# Fitting a nanobody to an acidic, partly hydrophobic site

This site posed a mixed chemical problem. It placed acidic side chains, which are costly to strip of water, close to aliphatic and aromatic ones, which favor burial. A binder had to accommodate both across a surface of loops and helices. The target was a DUF4054 domain-containing protein from Acinetobacter, possibly a single domain of it, and the binder was a 117-residue nanobody.

Target sequence: MNQESIMKVYEVGAFEKYEEGFHAFYRTLDKAKALRLCEKVQEHMLKIPKIDLSASDEEYKAHMEVCALTDKEFKNSTGVDLSLSDYANGFYEIQVHGFDLD

Starting nanobody: QVQLAESGGGLVQPGGSLRLSCSASGGDLRKYAMGWYRQAPGKQRELVASIDPYPDDNTNYADSVKGRFTISRDNVEKRVYLEMNNLKPEDTAVYYCNALNLSGRYWGQGTQVTVSS

The predicted pose of the binder on its target:
């Protein structure tokens, strides 16, 4: 068996730094594609508006509508279906991890 | 989904103390901004105390309760507390626990606090 037959898989995911660790949401054999997707996730996460406890029920519903539109834009741009608001808080870091498939 | 449950309400005399507790199932309270709201008869629901998501844990209080109420988070027991001291008849209300982050907002069913002679 030679080294050239070992395939590498790249996972894009969210690292939850306290207890749950890494949760992959995308896999590819193309490292450049994984890195570009990681950047796109980070870029679109910045579009999720902030909201706090003082928000009315109406304000919260409007926030969720913006989140849904942002997810739709992301899916249209990348082909990946992701709920960006799940990861846009301070508990997650978007990362790319590589693995050997043998 | 997160489900919240409040406990610790009751009847107390003016000047007395109570400690409310909020527990969660199906989630990690550390990831949420947590708040205690109250609603008195005929009034709108108001935020009385809040604590930012862990690890920041910054707290904020309504002016009417500053110095008397304390919100805290217990990461071992996965609970949020409201310590209420020097209670006044004006504090009589149903108290609700609320959890909020960018992707979810959840309410408890409430616990009654009555301050009366």
């Amino acid at each position: 068996m030679n080294q050239e037959s070992i395939m590498k898989v790249y996972e894009v995911g969210a690292f939850e730094k306290y207890e749950e660790g890494f949760h992959a949401f995308y896999r590819t054999l193309d490292k450049a594609k994984a890195l570009r997707l990681c950047e796109k996730v980070q870029e679109h996460m910045l579009k999720i508006p902030k909201i706090d406890l003082s928000a009315s029920d109406e304000e919260y519903k409007a926030h969720m509508e913006v989140c849904a539109l942002t997810d739709k834009e992301f899916k249209n741009s990348t082909g990946v279906d992701l709920s960006l608001s799940d990861y846009a808080n301070g508990f997650y870091e978007i990362q790319v991890h590589g693995f050997d498939l043998d | 989904q997160v489900q919240l449950a409040e406990s610790g309400g009751g009847l107390v005399q003016p000047g007395g103390s109570l400690r409310l507790s909020c527990s969660a199932s199906g989630g990690d309270l550390r990831k949420y901004a947590m708040g205690w709201y109250r609603q008195a008869p005929g009034k709108q629901r108001e935020l009385v105390a809040s604590i930012d998501p862990y690890p920041d844990d910054n707290t904020n209080y309504a002016d009417s309760v500053k110095g008397r109420f304390t919100i805290s988070r217990d990461n071992v027991e996965k609970r949020v507390y409201l310590e209420m001291n020097n209670l006044k008849p004006e504090d009589t209300a149903v108290y609700y626990c609320n959890a909020l982050n960018l992707s979810g907002r959840y309410w408890g069913q409430g616990t009654q606090v009555t301050v009366s002679s």

All structures and binding changes described here came from computational prediction, and none was measured at the bench. Numbering is sequential along each chain and does not follow an antibody scheme. Every replacement was made in the nanobody.

In the starting model, CDR1 and CDR2 faced the target's E16, Y18, E19 and F91. CDR3 reached target Y60, H63 and S85, and several parts of the nanobody met at target L53.

## 1. L102N

The CDR3 replacement L102N gave a better predicted binder than the starting design. Leucine had rested against target I48, K50, A88 and N89, with a backbone hydrogen bond to H63. Asparagine hydrogen-bonded to H63 and the A88 backbone and lay against S85. This pocket seemed to suit a compact amide able to pair with its polar groups. The mutant became the best design so far.

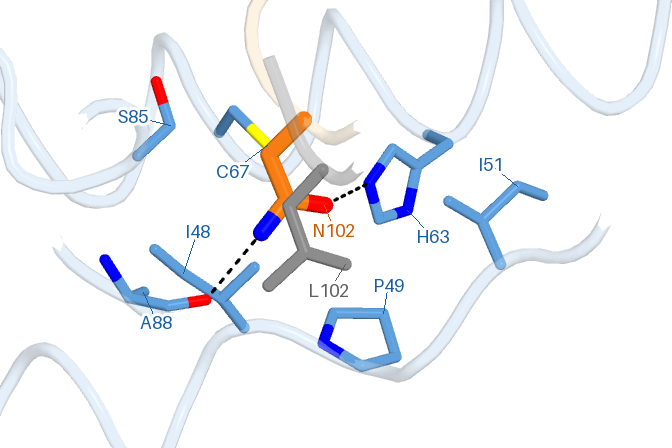
L102N near target H63, S85 and A88, with the old side chain in gray, the new one in orange and target residues in blue. Each close-up shows one of several predicted models, with close polar atoms joined by dashes; the text follows the consensus of the predictions, so the two can differ.

## 2. S103N

S103N, at the next CDR3 position, was predicted to be neutral. Serine and asparagine each hydrogen-bonded to target D86, so the exchange apparently offered that carboxylate nothing new. Serine was retained.

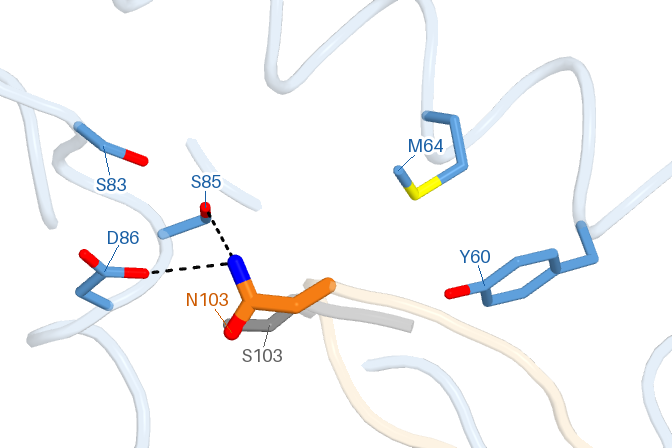
S103N with target S83, S85 and D86.

## 3. D57Y

With D57Y in CDR2, the nanobody was expected to be a stronger binder. Neither side chain touched the target consistently, so direct contacts did not explain the gain. Removing a negative charge may have eased the approach to an acidic surface. Elsewhere, the binder's R30 settled against target Y18 and its K31 formed a salt bridge with target E20. Y57 was carried forward.

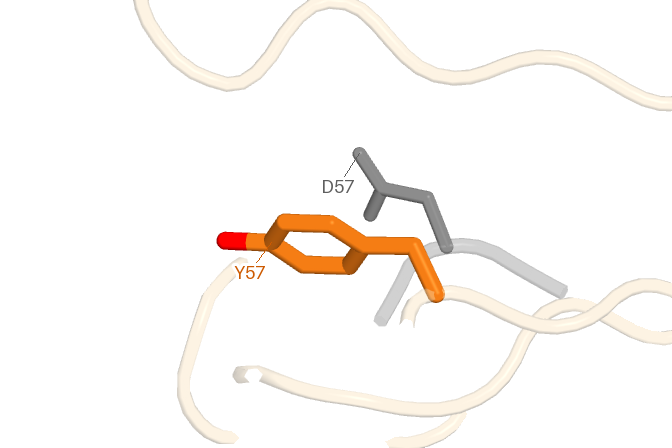
D57Y, with no target residue close enough to be drawn.

## 4. S50L

S50L, also in CDR2, produced a far poorer predicted binder. Both serine and leucine touched target L53, but in the mutant the binder's framework L47 lost its own contact with that residue. The larger side chain probably crowded the space that L53 occupied, and it was dropped.

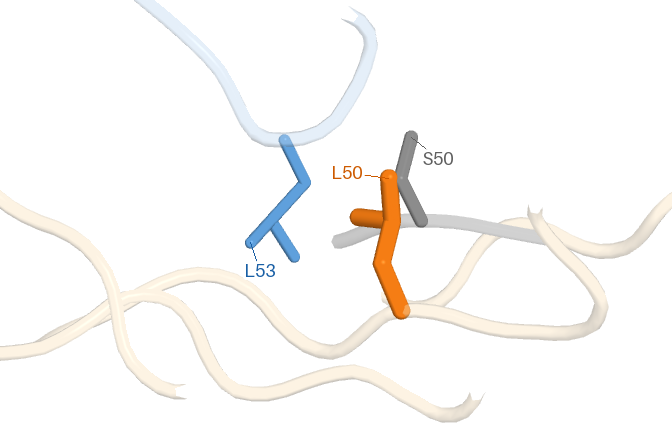
S50L beside target L53.

## 5. D28M and N98D

Together, D28M in CDR1 and N98D in CDR3 were predicted to be deleterious. Methionine lay against target E19 and E20, removing the like-charge pairing of the binder's D28 with target E16 and E19. At position 98, aspartate touched target L53 as asparagine had, but brought a charge next to a hydrophobic side chain. This mutant alone could not assign the loss to either replacement, and neither was kept.

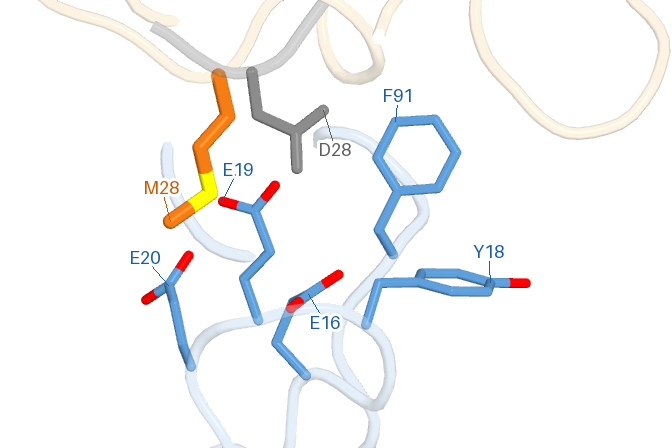
D28M with target E16, E19 and E20.

## 6. A33Y

The CDR1 mutant A33Y was inferior by the score. Alanine had contacted only target L53, whereas tyrosine also reached I51 and D52 and hydrogen-bonded to the I51 backbone. Meanwhile, the binder's R30 lost target F91 and its L47 lost target S54. The ring may have gained local contacts at the expense of the wider fit, so alanine stayed.

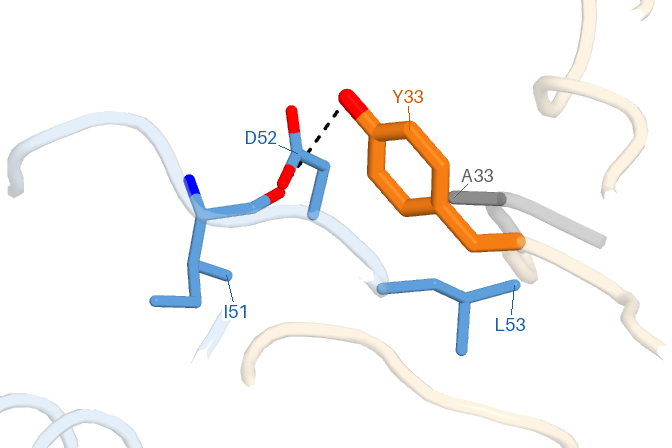
A33Y with target I51, D52 and L53.

## 7. N98D

On its own, N98D was expected to be a weaker binder than the best design so far. Contact with target L53 persisted, and the side chain hardly changed in size, which pointed to chemistry as the cause. A carboxylate is expensive to bury and, unlike an amide, cannot donate a hydrogen bond. This rejected replacement could have accounted for the loss in mutant 5, leaving the effect of D28M unresolved.

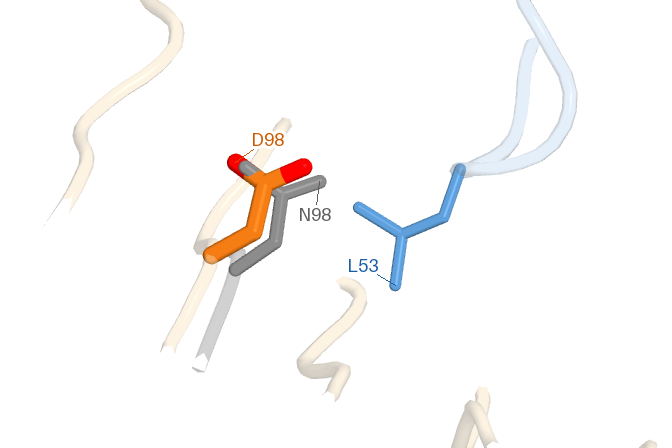
N98D next to target L53.

## 8. S103R

S103R was predicted to be beneficial. Serine had hydrogen-bonded to target D86 and N89, while arginine lay along D86 and formed a salt bridge with it. Since neutral asparagine had made no difference here, positive charge and longer reach were the likely advantages. The binder's framework K78 also gained a salt bridge with target E19. This became the best design so far.

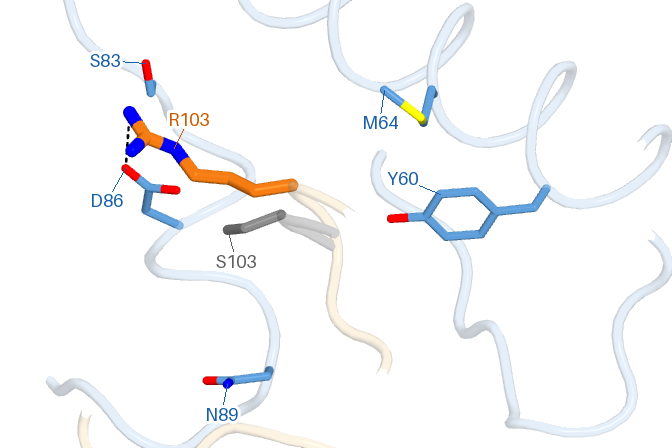
S103R with target M64, D86 and N89.

## 9. R30L

Introducing R30L into CDR1 gave a poorer predicted binder. Leucine preserved arginine's contacts with target Y18 and F91, but the binder's K31 lost its backbone hydrogen bond to target N89. Covering the rings was apparently not enough, and the positive charge probably mattered so near the target's glutamates. Arginine was retained.

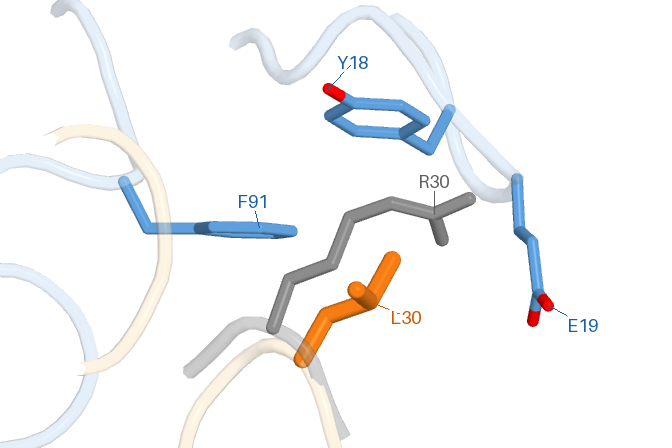
R30L with target Y18, E19 and F91.

## 10. N101Y and G104W

The CDR3 double mutant N101Y and G104W was expected to be a much weaker binder. Both original residues had made backbone hydrogen bonds to target Y60, and both bonds disappeared. Tyrosine instead hydrogen-bonded to the backbone of target D86, Y87 and A88, while tryptophan bonded to D86. Glycine permits backbone angles that other residues resist, so its loss may have strained the loop, although the two effects were not separated. The pair was discarded.

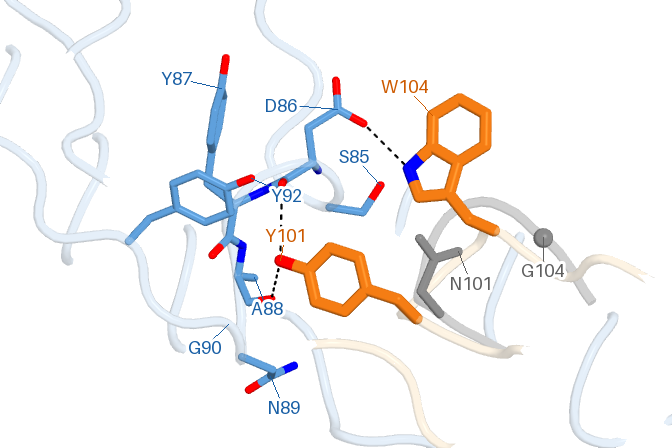
N101Y and G104W with target D86, Y87, A88 and G90.

## 11. A33L

By the score, A33L was far inferior. Alanine had only grazed target L53, and leucine pressed against both D52 and L53. The neighboring binder residue K31 lost its backbone hydrogen bond to target N89. Taken with A33Y, this suggested little room for bulk at position 33, whether aromatic or aliphatic. Alanine again stayed.

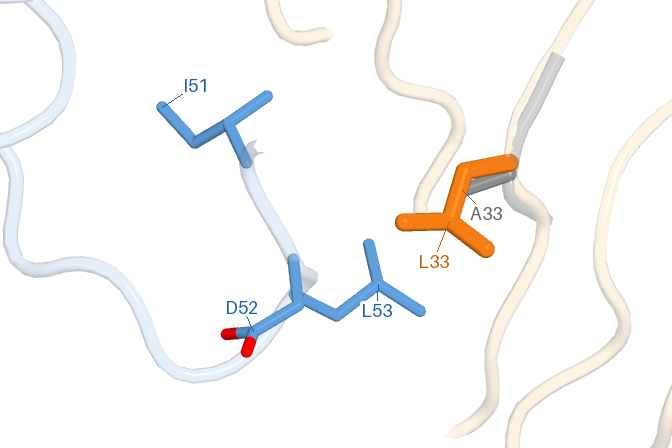
A33L with target I51, D52 and L53.

## 12. Y54K

The prediction for Y54K in CDR2 was deleterious. Tyrosine had covered target Y18, G90 and F91. Lysine kept the F91 contact and formed salt bridges with E16 and E20, but gave up Y18 and G90. Ion pairs exposed to water often yield little, and these seemingly did not make up for the ring's broad surface. Tyrosine was kept.

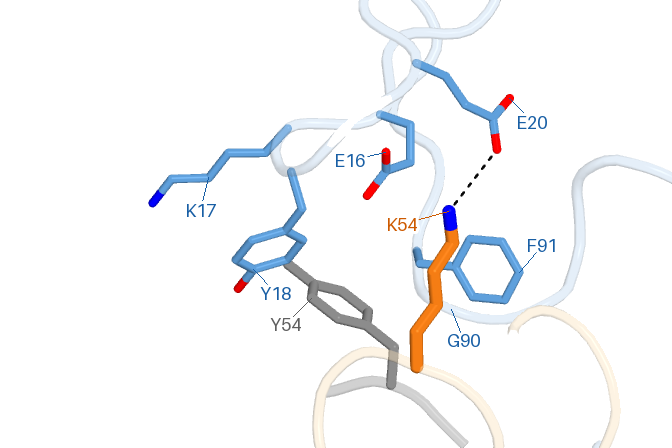
Y54K with target E16, Y18, E20 and F91.

## 13. N98K and N101Y

Combining N98K and N101Y in CDR3 yielded a better predicted binder. Lysine kept asparagine's contact with target L53 and added a hydrogen bond to its backbone, something aspartate had not done. Tyrosine traded position 101's backbone bond to target Y60 for bonds to the D86 and A88 backbone. The binder's R103 took up a backbone bond to target Y60 and a contact with M64.

Neither replacement was tried alone, so the credit belonged to the pair. The result did show that Y101 could be accommodated, which cast more suspicion on G104W in mutant 10. Both replacements entered the best design so far.

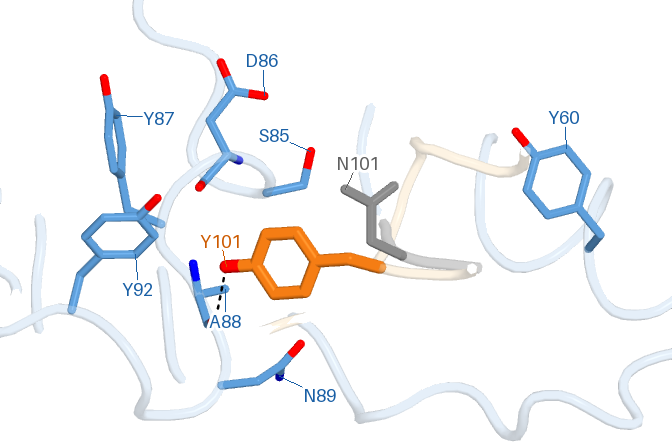
N101Y with target Y60, D86 and A88.

## 14. G27R

G27R in CDR1 was predicted to be strongly deleterious. Glycine had brushed target E19 and E20, yet arginine found no lasting partner despite its complementary charge. The binder's D28 and R30 both lost target F91, and its K31 lost contact with target Y92. The loop may have needed glycine to hold its shape against those rings, and G27 was retained.

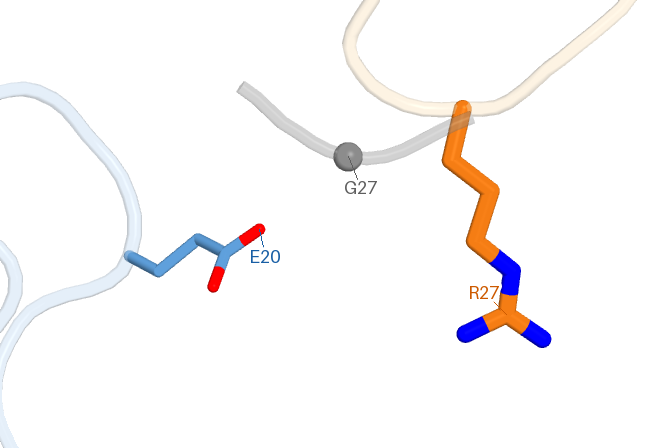
G27R near target E20.

## 15. D28I and N102Y

The mutant carrying D28I and N102Y was a much poorer predicted binder. In CDR1, isoleucine removed the charge near target E16 and E19 but lost aspartate's backbone hydrogen bond to E20. In CDR3, tyrosine spread across target I48, K50, H63, S85, A88 and N89, surrendering asparagine's hydrogen bonds to H63, N89 and the S85 backbone. That resembled a return to the less favorable leucine, though D28I may also have contributed. Neither was kept.

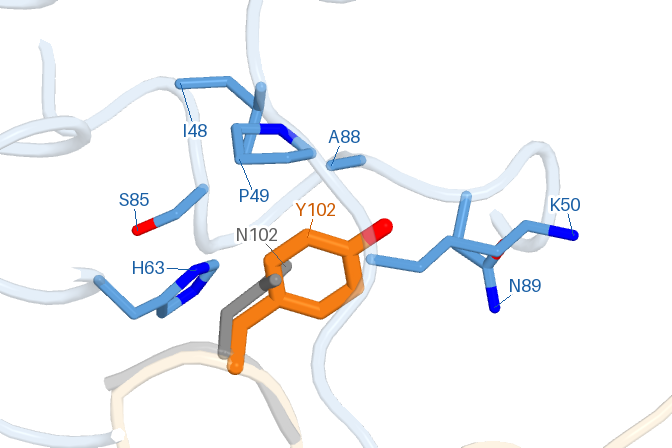
N102Y with target I48, H63, S85 and N89.

## 16. R103L

R103L was expected to be a far weaker binder. Leucine kept the backbone bond to target Y60 and the contacts with M64 and C67. It could not reproduce arginine's hydrogen bonds to S83 and S85 or its salt bridge with D86. The binder's N102 also lost its bond to target H63. Arginine's charged tip therefore appeared to matter beyond its hydrocarbon stem, and R103 stayed.

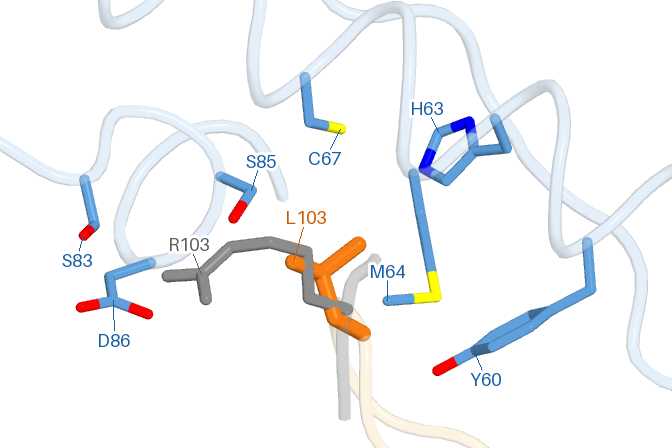
R103L with target M64, C67, S83, S85 and D86.

## The final design

Mutant 13 was the best overall, carrying D57Y, N98K, N101Y, N102 in place of the original leucine, and S103R. It was a far better predicted binder than the starting nanobody, and its interface was modelled with confidence.

Final nanobody: QVQLAESGGGLVQPGGSLRLSCSASGGDLRKYAMGWYRQAPGKQRELVASIDPYPDYNTNYADSVKGRFTISRDNVEKRVYLEMNNLKPEDTAVYYCKALYNRGRYWGQGTQVTVSS

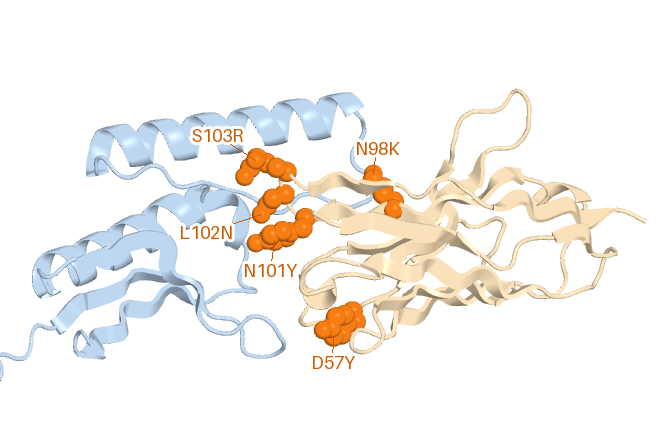
The final complex, with the target in pale blue, the binder in pale orange and the side chains that differ from the start as orange spheres.

## What this target wants from a binder

The predictions favored a CDR3 rich in hydrogen-bond donors, with a compact amide at 102 for target H63, S85 and N89, and arginine at 103 for target D86. Lysine at 98 and tyrosine at 101 were favored as a pair, both bonding to the target backbone. The unvaried binder residues L100 and R105 lay against target Y60, and R105 also paired with the target's D57.

Around target L53, the models preferred small side chains at binder positions 33 and 50, with framework Y37 bonding to the L53 backbone. At target Y18 and F91, they favored arginine at binder position 30 and an aromatic ring at 54, supported by K31. Away from direct contact, tyrosine was preferred to aspartate at binder position 57.

The predictions argued against bulk at 33 or 50, a carboxylate at 98, leucine at 30, 102 or 103, and replacing glycine at 27 or, less certainly, 104. Positive charge was no general remedy for this acidic site. It was favored where it reached a partner while preserving the surrounding fit, and disfavored where it displaced the ring at 54 or the glycine at 27.